# Side-chain replacements in a minibinder against a bacterial virulence associated protein

The starting design is a 63-residue minibinder with three helices, modelled against a bacterial virulence associated protein. Structures and outcomes are all computed, not measured, with each outcome reflecting how a prediction model rates the variant's interface.

Target sequence: MHQKSLRTPSNRRPTLPGEILVEEFLVPLGITQSAFSAHIGITAARLSEIIHGKRALTIDTALRFERALGMDAETWLRLQLSVDLYDAKHGELAKIAASIKPIKPQKTA

Starting binder sequence: SDLEPKEDFMKNLDVGYRLMKHLLKRNGLPTDKLEGFEAMSEAEQRAVLEELYDAVEAAEAAQ

Predicted complex (target, then binder):
């Protein structure tokens, strides 16, 4: 018996935090990625990897985004979590999770 | 729904504007009610964001 998923995966991949960063903050504010990375004290290469989904947003970077842009670090991290969960549920981990049987609770009465 | 909590839009109204603009575009909804947002009073800004939040929530539930 396979454990049923607690959440049904959506048909649409969630927006990457880097997509929101670029499209809704940097472009409208007229700030280049290079200038932003310098402003928050990370390398341009690291920022580029986060924007393109090649590197996960860490708590440290999310706090730098919060200070610079005013959007809570928790909101940035939830965006990353949503993408990571989507990718996991549509990839190899979905097969592993399907093989794990739910633990049935025992009644104590 | 997986939509961000309403407070994420209301704590910082500039952030709320940017998140809402993204969500309207993602759901194919018009962005015209956000025109002139920065010139609105805070009360008008909150009212607009609350109305649009409800519209986005409904649109995502219909998918």
């Amino acid at each position: 018996m396979h454990q049923k998923s607690l959440r049904t995966p959506s048909n649409r991949r969630p927006t990457l935090p880097g997509e929101i960063l670029v499209e809704e903050f940097l472009v409208p504010l007229g700030i280049t990625q290079s200038a932003f990375s310098a402003h928050i004290g990370i390398t341009a290469a690291r920022l580029s990897e986060i924007i393109h989904g090649k590197r996960a947003l860490t708590i440290d970077t999310a706090l730098r985004f919060e200070r610079a842009l005013g959007m809570d670090a928790e909101t940035w991290l939830r965006l990353q979590l949503s993408v990571d969960l989507y990718d996991a549920k549509h990839g190899e981990l979905a097969k592993i999770a399907a093989s794990i049987k739910p633990i049935k609770p025992q009644k104590t009465a | 729904s997986d939509l961000e909590p309403k407070e994420d839009f209301m704590k910082n109204l500039d952030v709320g504007y940017r998140l809402m603009k993204h969500l309207l575009k993602r759901n194919g909804l018009p962005t015209d009610k956000l025109e002139g947002f920065e010139a609105m009073s805070e009360a008008e800004q909150r009212a607009v964001l609350e109305e649009l939040y409800d519209a986005v929530e409904a649109a995502e539930a219909a998918q």

The binder rests mainly on its second helix. Its V15 and L19 lie against target M71, while its R18, K21, H22 and K25 gather around target E24. Further along, binder R26 reaches the target loop carrying R12, R13 and T15. Near the binder's N-terminus, P5 meets target R78, D8 meets target T75 and R78, and K11 pairs with target D72. Each round makes a replacement in the parent, meaning the best design so far.

Round 1. P5Q replaces a proline in the binder's N-terminal loop that rests against target R78. The variant ranks far worse, and the model cannot place it reliably on the target. Proline may help hold this loop in a shape that a long, flexible glutamine does not support. The starting design remains the parent.

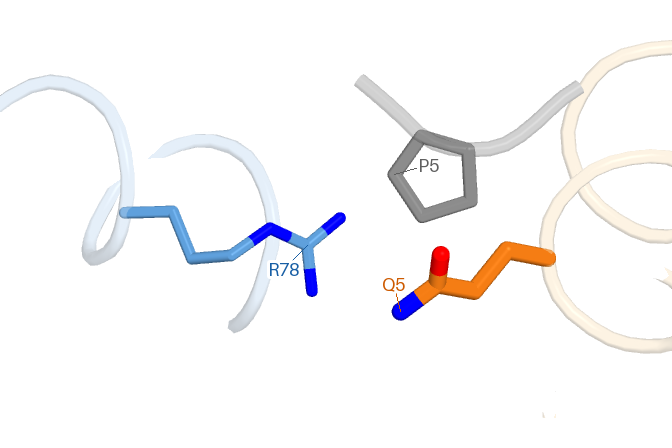
P5Q laid onto the parent's pose, with the old side chain in gray, the new one in orange and target R78 in blue. Only one of the repeated predictions is pictured each time, with dashes for its possible hydrogen bonds; the description keeps to bonds found in a majority of the models.

Round 2. L19F puts an aromatic ring in the binder's second helix, where leucine touches target M71. The predicted effect is strongly negative. No dependable binding arrangement emerges, so the cause is uncertain, but the larger, stiffer ring probably does not fit the space that leucine occupies. L19 stays.

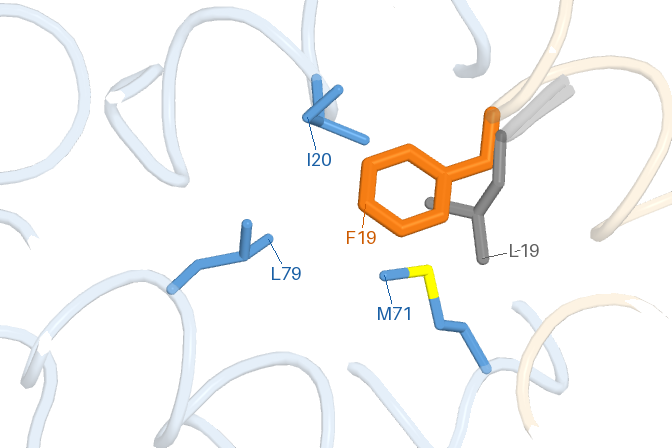
L19F with target I20, M71 and L79.

Round 3. K21H changes a second-helix lysine that forms a salt bridge with target E24. This variant comes out ahead in the prediction. Histidine hydrogen-bonds to E24 and also lies against it, which suggests that a compact polar ring suits this spot better than a flexible charged chain. K21H is carried forward.

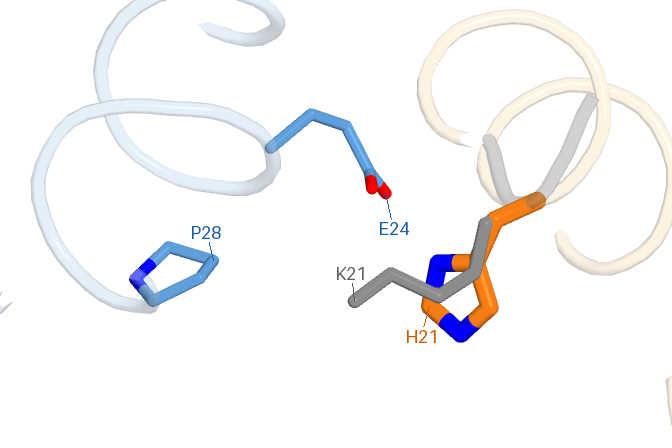
K21H with target E24 and P28.

Round 4. E4P replaces a binder loop glutamate that, in the parent, is salt-bridged to target R78. The design ranks higher. P4 makes no lasting contact with the target, so direct interactions do not explain the gain. A second proline beside binder P5 may stiffen the loop in a useful shape. The parent is now E4P+K21H.

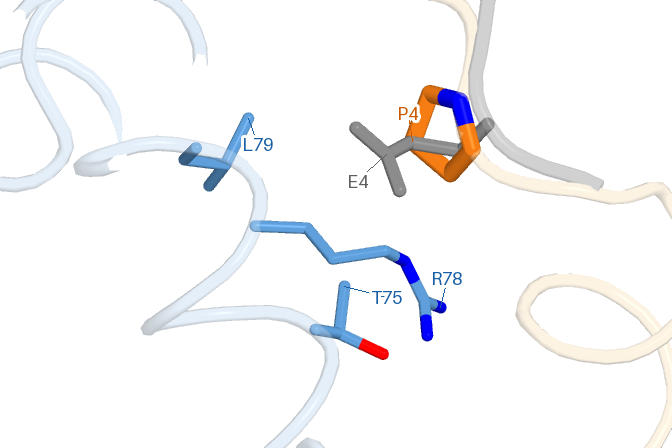
E4P with target T75, R78 and L79.

Round 5. R18Y exchanges a second-helix arginine that hydrogen-bonds to the backbone of target E24 and lies along target E24, F25 and L29. It is predicted to diminish binding sharply, and the binder's position becomes uncertain. Arginine combines a bendable nonpolar stem with a positive, hydrogen-donating tip, a pairing that rigid, neutral tyrosine probably cannot reproduce beside this acidic helix. R18 is kept.

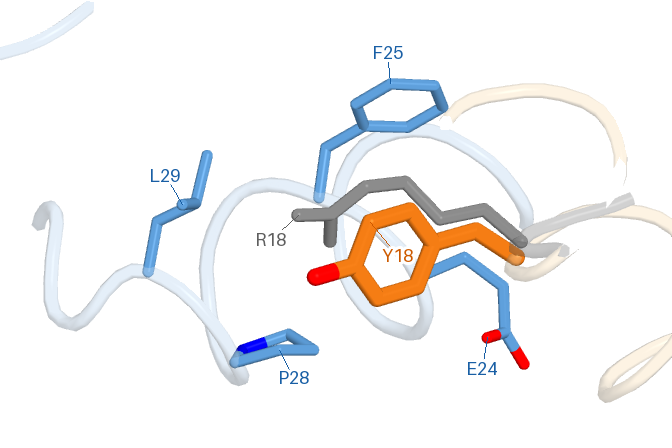
R18Y laid onto the parent's pose, with target E24, F25, P28 and L29.

Round 6. L23F enlarges a second-helix leucine that has no consistent contact with the target. The predicted effect is positive. The ring grazes target T15, I20 and L79, and binder L19 now also rests on target I20. Phenylalanine may fill spare room at the edge of the nonpolar patch and help seat its neighbor. The parent becomes E4P+K21H+L23F.

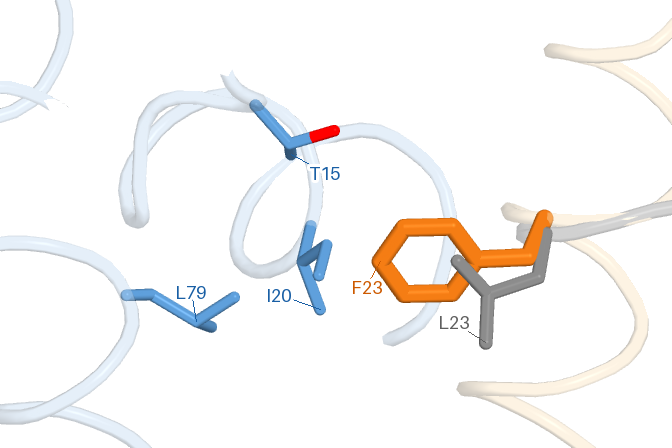
L23F with target T15, I20 and L79.

Round 7. D2S removes a negative charge near the binder's N-terminus, where aspartate touches target P14 and S82. The ranking is essentially unchanged. Serine keeps only the P14 contact, and binder N27, E60 and Q63 lose their interactions with target R12, which suggests that those contacts count for little. The parent keeps D2.

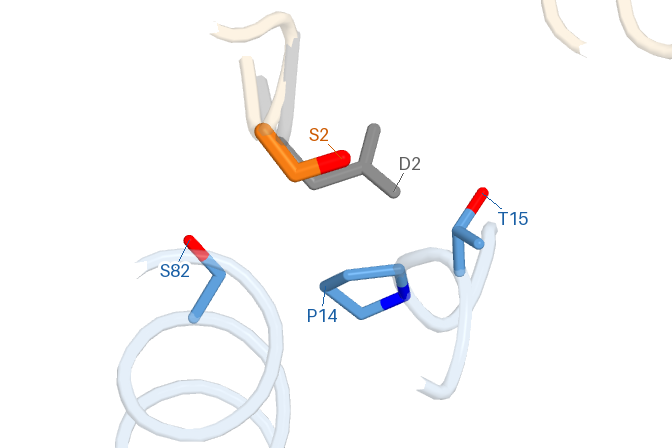
D2S with target P14, T15 and S82.

Round 8. N27E places an acid in the binder's second helix, where asparagine hydrogen-bonds to target R12. Variant and parent rank about level. E27 forms a salt bridge with R12, and binder F23 settles against target I20. However, binder E60 loses its own bridge to R12, and binder R26 loses its bond to the backbone of target R13. Gains and losses may cancel, and N27 stays.

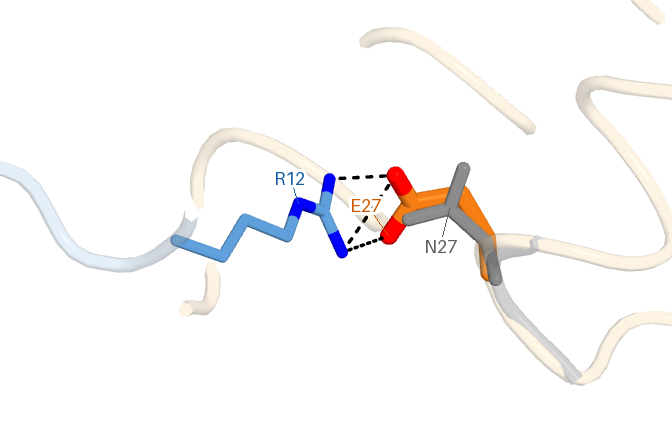
N27E with target R12.

Round 9. H22Q replaces a second-helix histidine that hydrogen-bonds to target T15 and nestles among target T15, E19, I20 and E24. The variant falls far behind in the prediction. Glutamine keeps the hydrogen bond but no longer touches E19. The binder also shifts, with its D8 leaving target T75 and sitting near the like charges of target D72 and E74. The ring's shape seems to matter beyond the bond it makes, and H22 is retained.

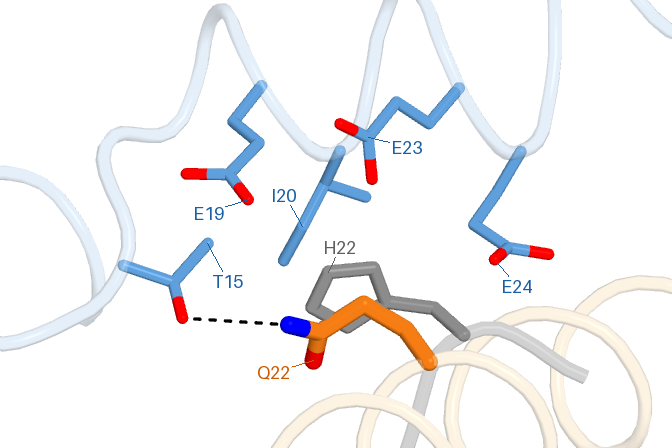
H22Q with target T15, E19, I20, E23 and E24.

Round 10. F23Y adds a hydroxyl to the binder ring that brushes target T15, I20 and L79. It ranks lower than the parent. Tyrosine holds no stable target contact, binder L19 comes away from target I20, and binder H22 trades its hydrogen bond to target T15 for one to E19. The hydroxyl probably suits this largely nonpolar spot poorly and disturbs the neighbors. F23 stays.

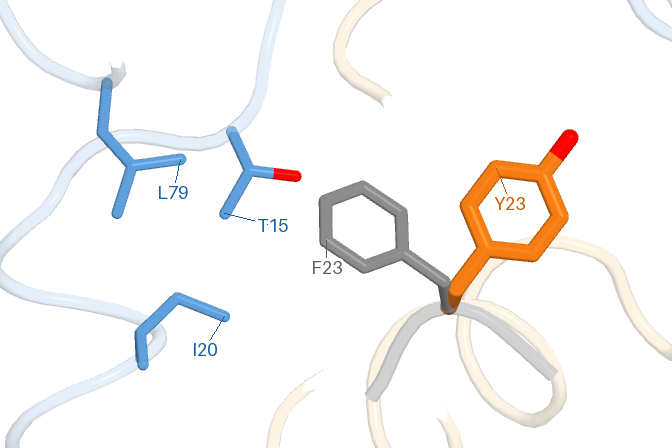
F23Y with target T15, I20 and L79.

Round 11. N27S shortens the binder asparagine that hydrogen-bonds to target R12. The predicted effect is about neutral. Serine does not engage the target, and binder Q63 also lets go of R12. Together with round 8, this suggests that the hydrogen bond from position 27 is dispensable. The parent is unchanged.

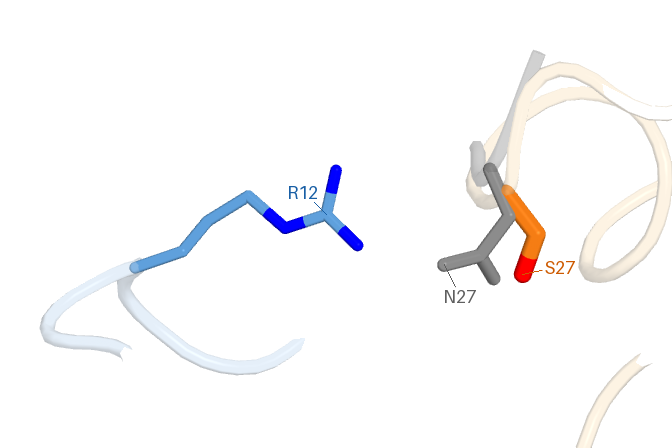
N27S with target R12.

Round 12. H22N puts a short amide in place of the binder histidine that bonds to target T15 and touches E19, I20 and E24. The design ranks much worse. Asparagine hydrogen-bonds to target E19, makes a backbone hydrogen bond with E24 and still lies against I20 and E24, but it loses T15. Since neither amide stands in for histidine, the site likely favors a flat ring that packs and bonds at once. H22 stays.

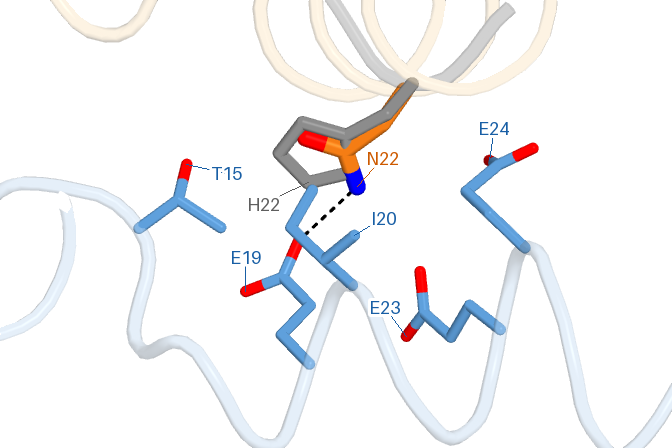
H22N with target T15, E19, I20, E23 and E24.

Round 13. F23H swaps the binder phenylalanine, in light contact with target T15, I20 and L79, for a smaller, polar ring. The replacement is predicted to diminish binding. Histidine makes no persistent target contact, and binder L19 again loses target I20. As with tyrosine, aromatic character alone appears insufficient where a nonpolar ring fits. The parent keeps F23.

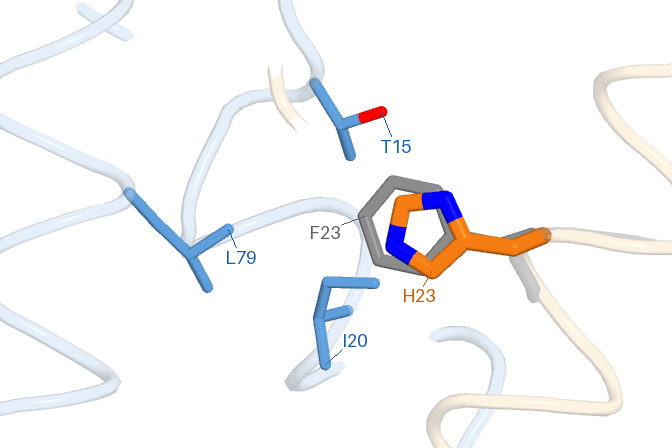
F23H with target T15, I20 and L79.

Round 14. Q63T changes the binder's C-terminal residue, which leans on target R12. The prediction hardly moves. Threonine only skims target S10 and R12, consistent with a mobile chain end that contributes little. The replacement is not carried forward.

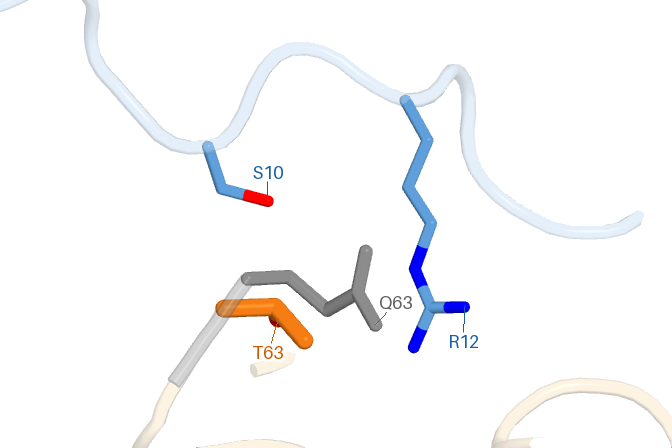
Q63T with target S10 and R12.

Round 15. R26M replaces a second-helix arginine that hydrogen-bonds to target T15 and the backbone of R13. This arginine also lies against target P14 and the like-charged R12, and bonds to R12 through its own backbone. The variant comes out behind in the prediction. Methionine makes only glancing contact with target R12, T15 and E19, while binder L19 loses target I20 and binder N27 loses its bond to R12. Arginine's hydrogen bonds apparently outweigh any charge repulsion, and R26 stays.

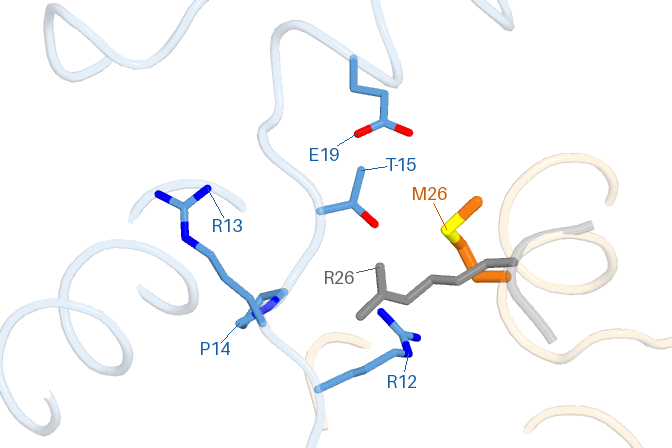
R26M with target R12, R13, P14, T15 and E19.

Round 16. P5T replaces the binder loop proline that sits against target R78. It ranks about the same as the parent. Threonine touches R78 lightly, and binder K11 now also lies against target D72. Proline is therefore not required here in this parent. A compact, branched threonine may hold the loop better than glutamine does in round 1, or binder P4, absent in that round, may supply the stiffness. P5 is kept.

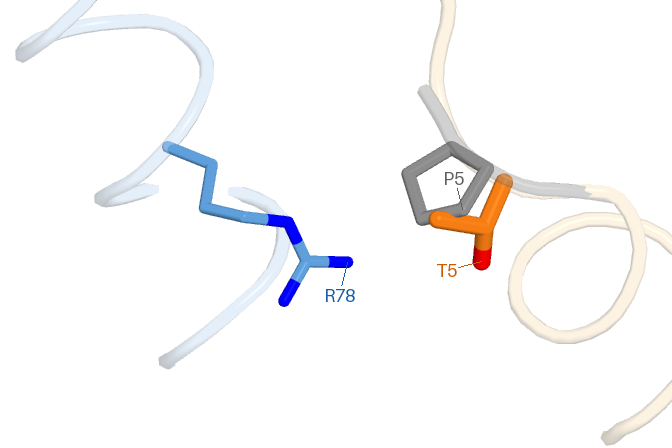
P5T with target R78.

Round 17. K25R keeps the positive charge of a second-helix lysine that pairs with target E24. No clear change in binding is predicted. Arginine forms salt bridges with both target E23 and E24, but the added pairing may be worth little where water can compete for the charges. The parent retains K25.

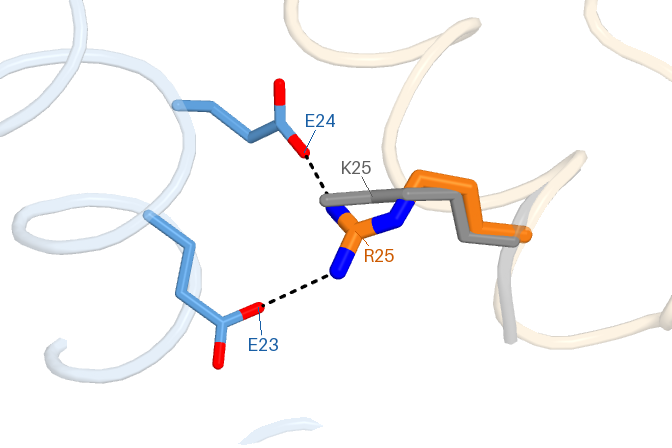
K25R with target E23 and E24.

The best design overall is E4P+K21H+L23F. It ranks far better than the starting design, and its interface is predicted with confidence.

Final binder sequence: SDLPPKEDFMKNLDVGYRLMHHFLKRNGLPTDKLEGFEAMSEAEQRAVLEELYDAVEAAEAAQ

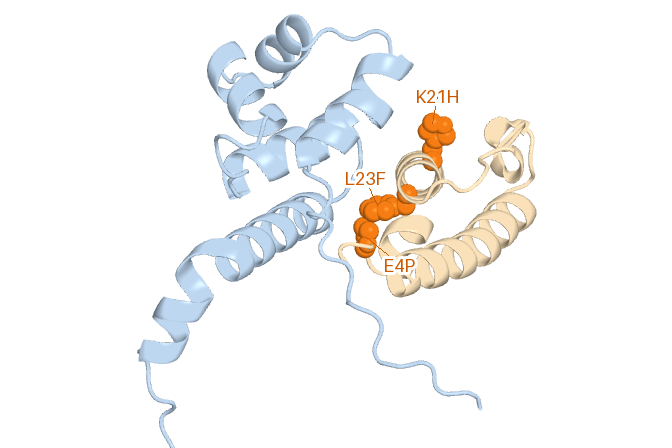
The whole final complex, with the target in pale blue, the binder in pale orange and the side chains of E4P+K21H+L23F as orange spheres.

For this target, the predictions favor a binder helix that spans the acidic surface around E24, the nonpolar patch at I20 and M71, and the loop from R12 to T15. On the binder, they favor arginines at 18 and 26 that hydrogen-bond to the target backbone, and histidine at 22 fitted against target T15. Facing target E24, histidine is preferred to lysine at 21, while lysine and arginine serve about equally at 25. For the nonpolar patch, the favored pair is leucine at 19 and phenylalanine at 23. In the binder's N-terminal loop, proline is preferred to glutamate at 4, and with it in place either proline or threonine suits 5.

The predictions argue against phenylalanine at binder position 19, tyrosine at 18, amides at 22, polar rings at 23 and methionine at 26, and against glutamine at 5, at least beside E4. Positions 2, 27 and 63 tolerate the replacements tried, and new salt bridges from 25 or 27 bring no predicted gain.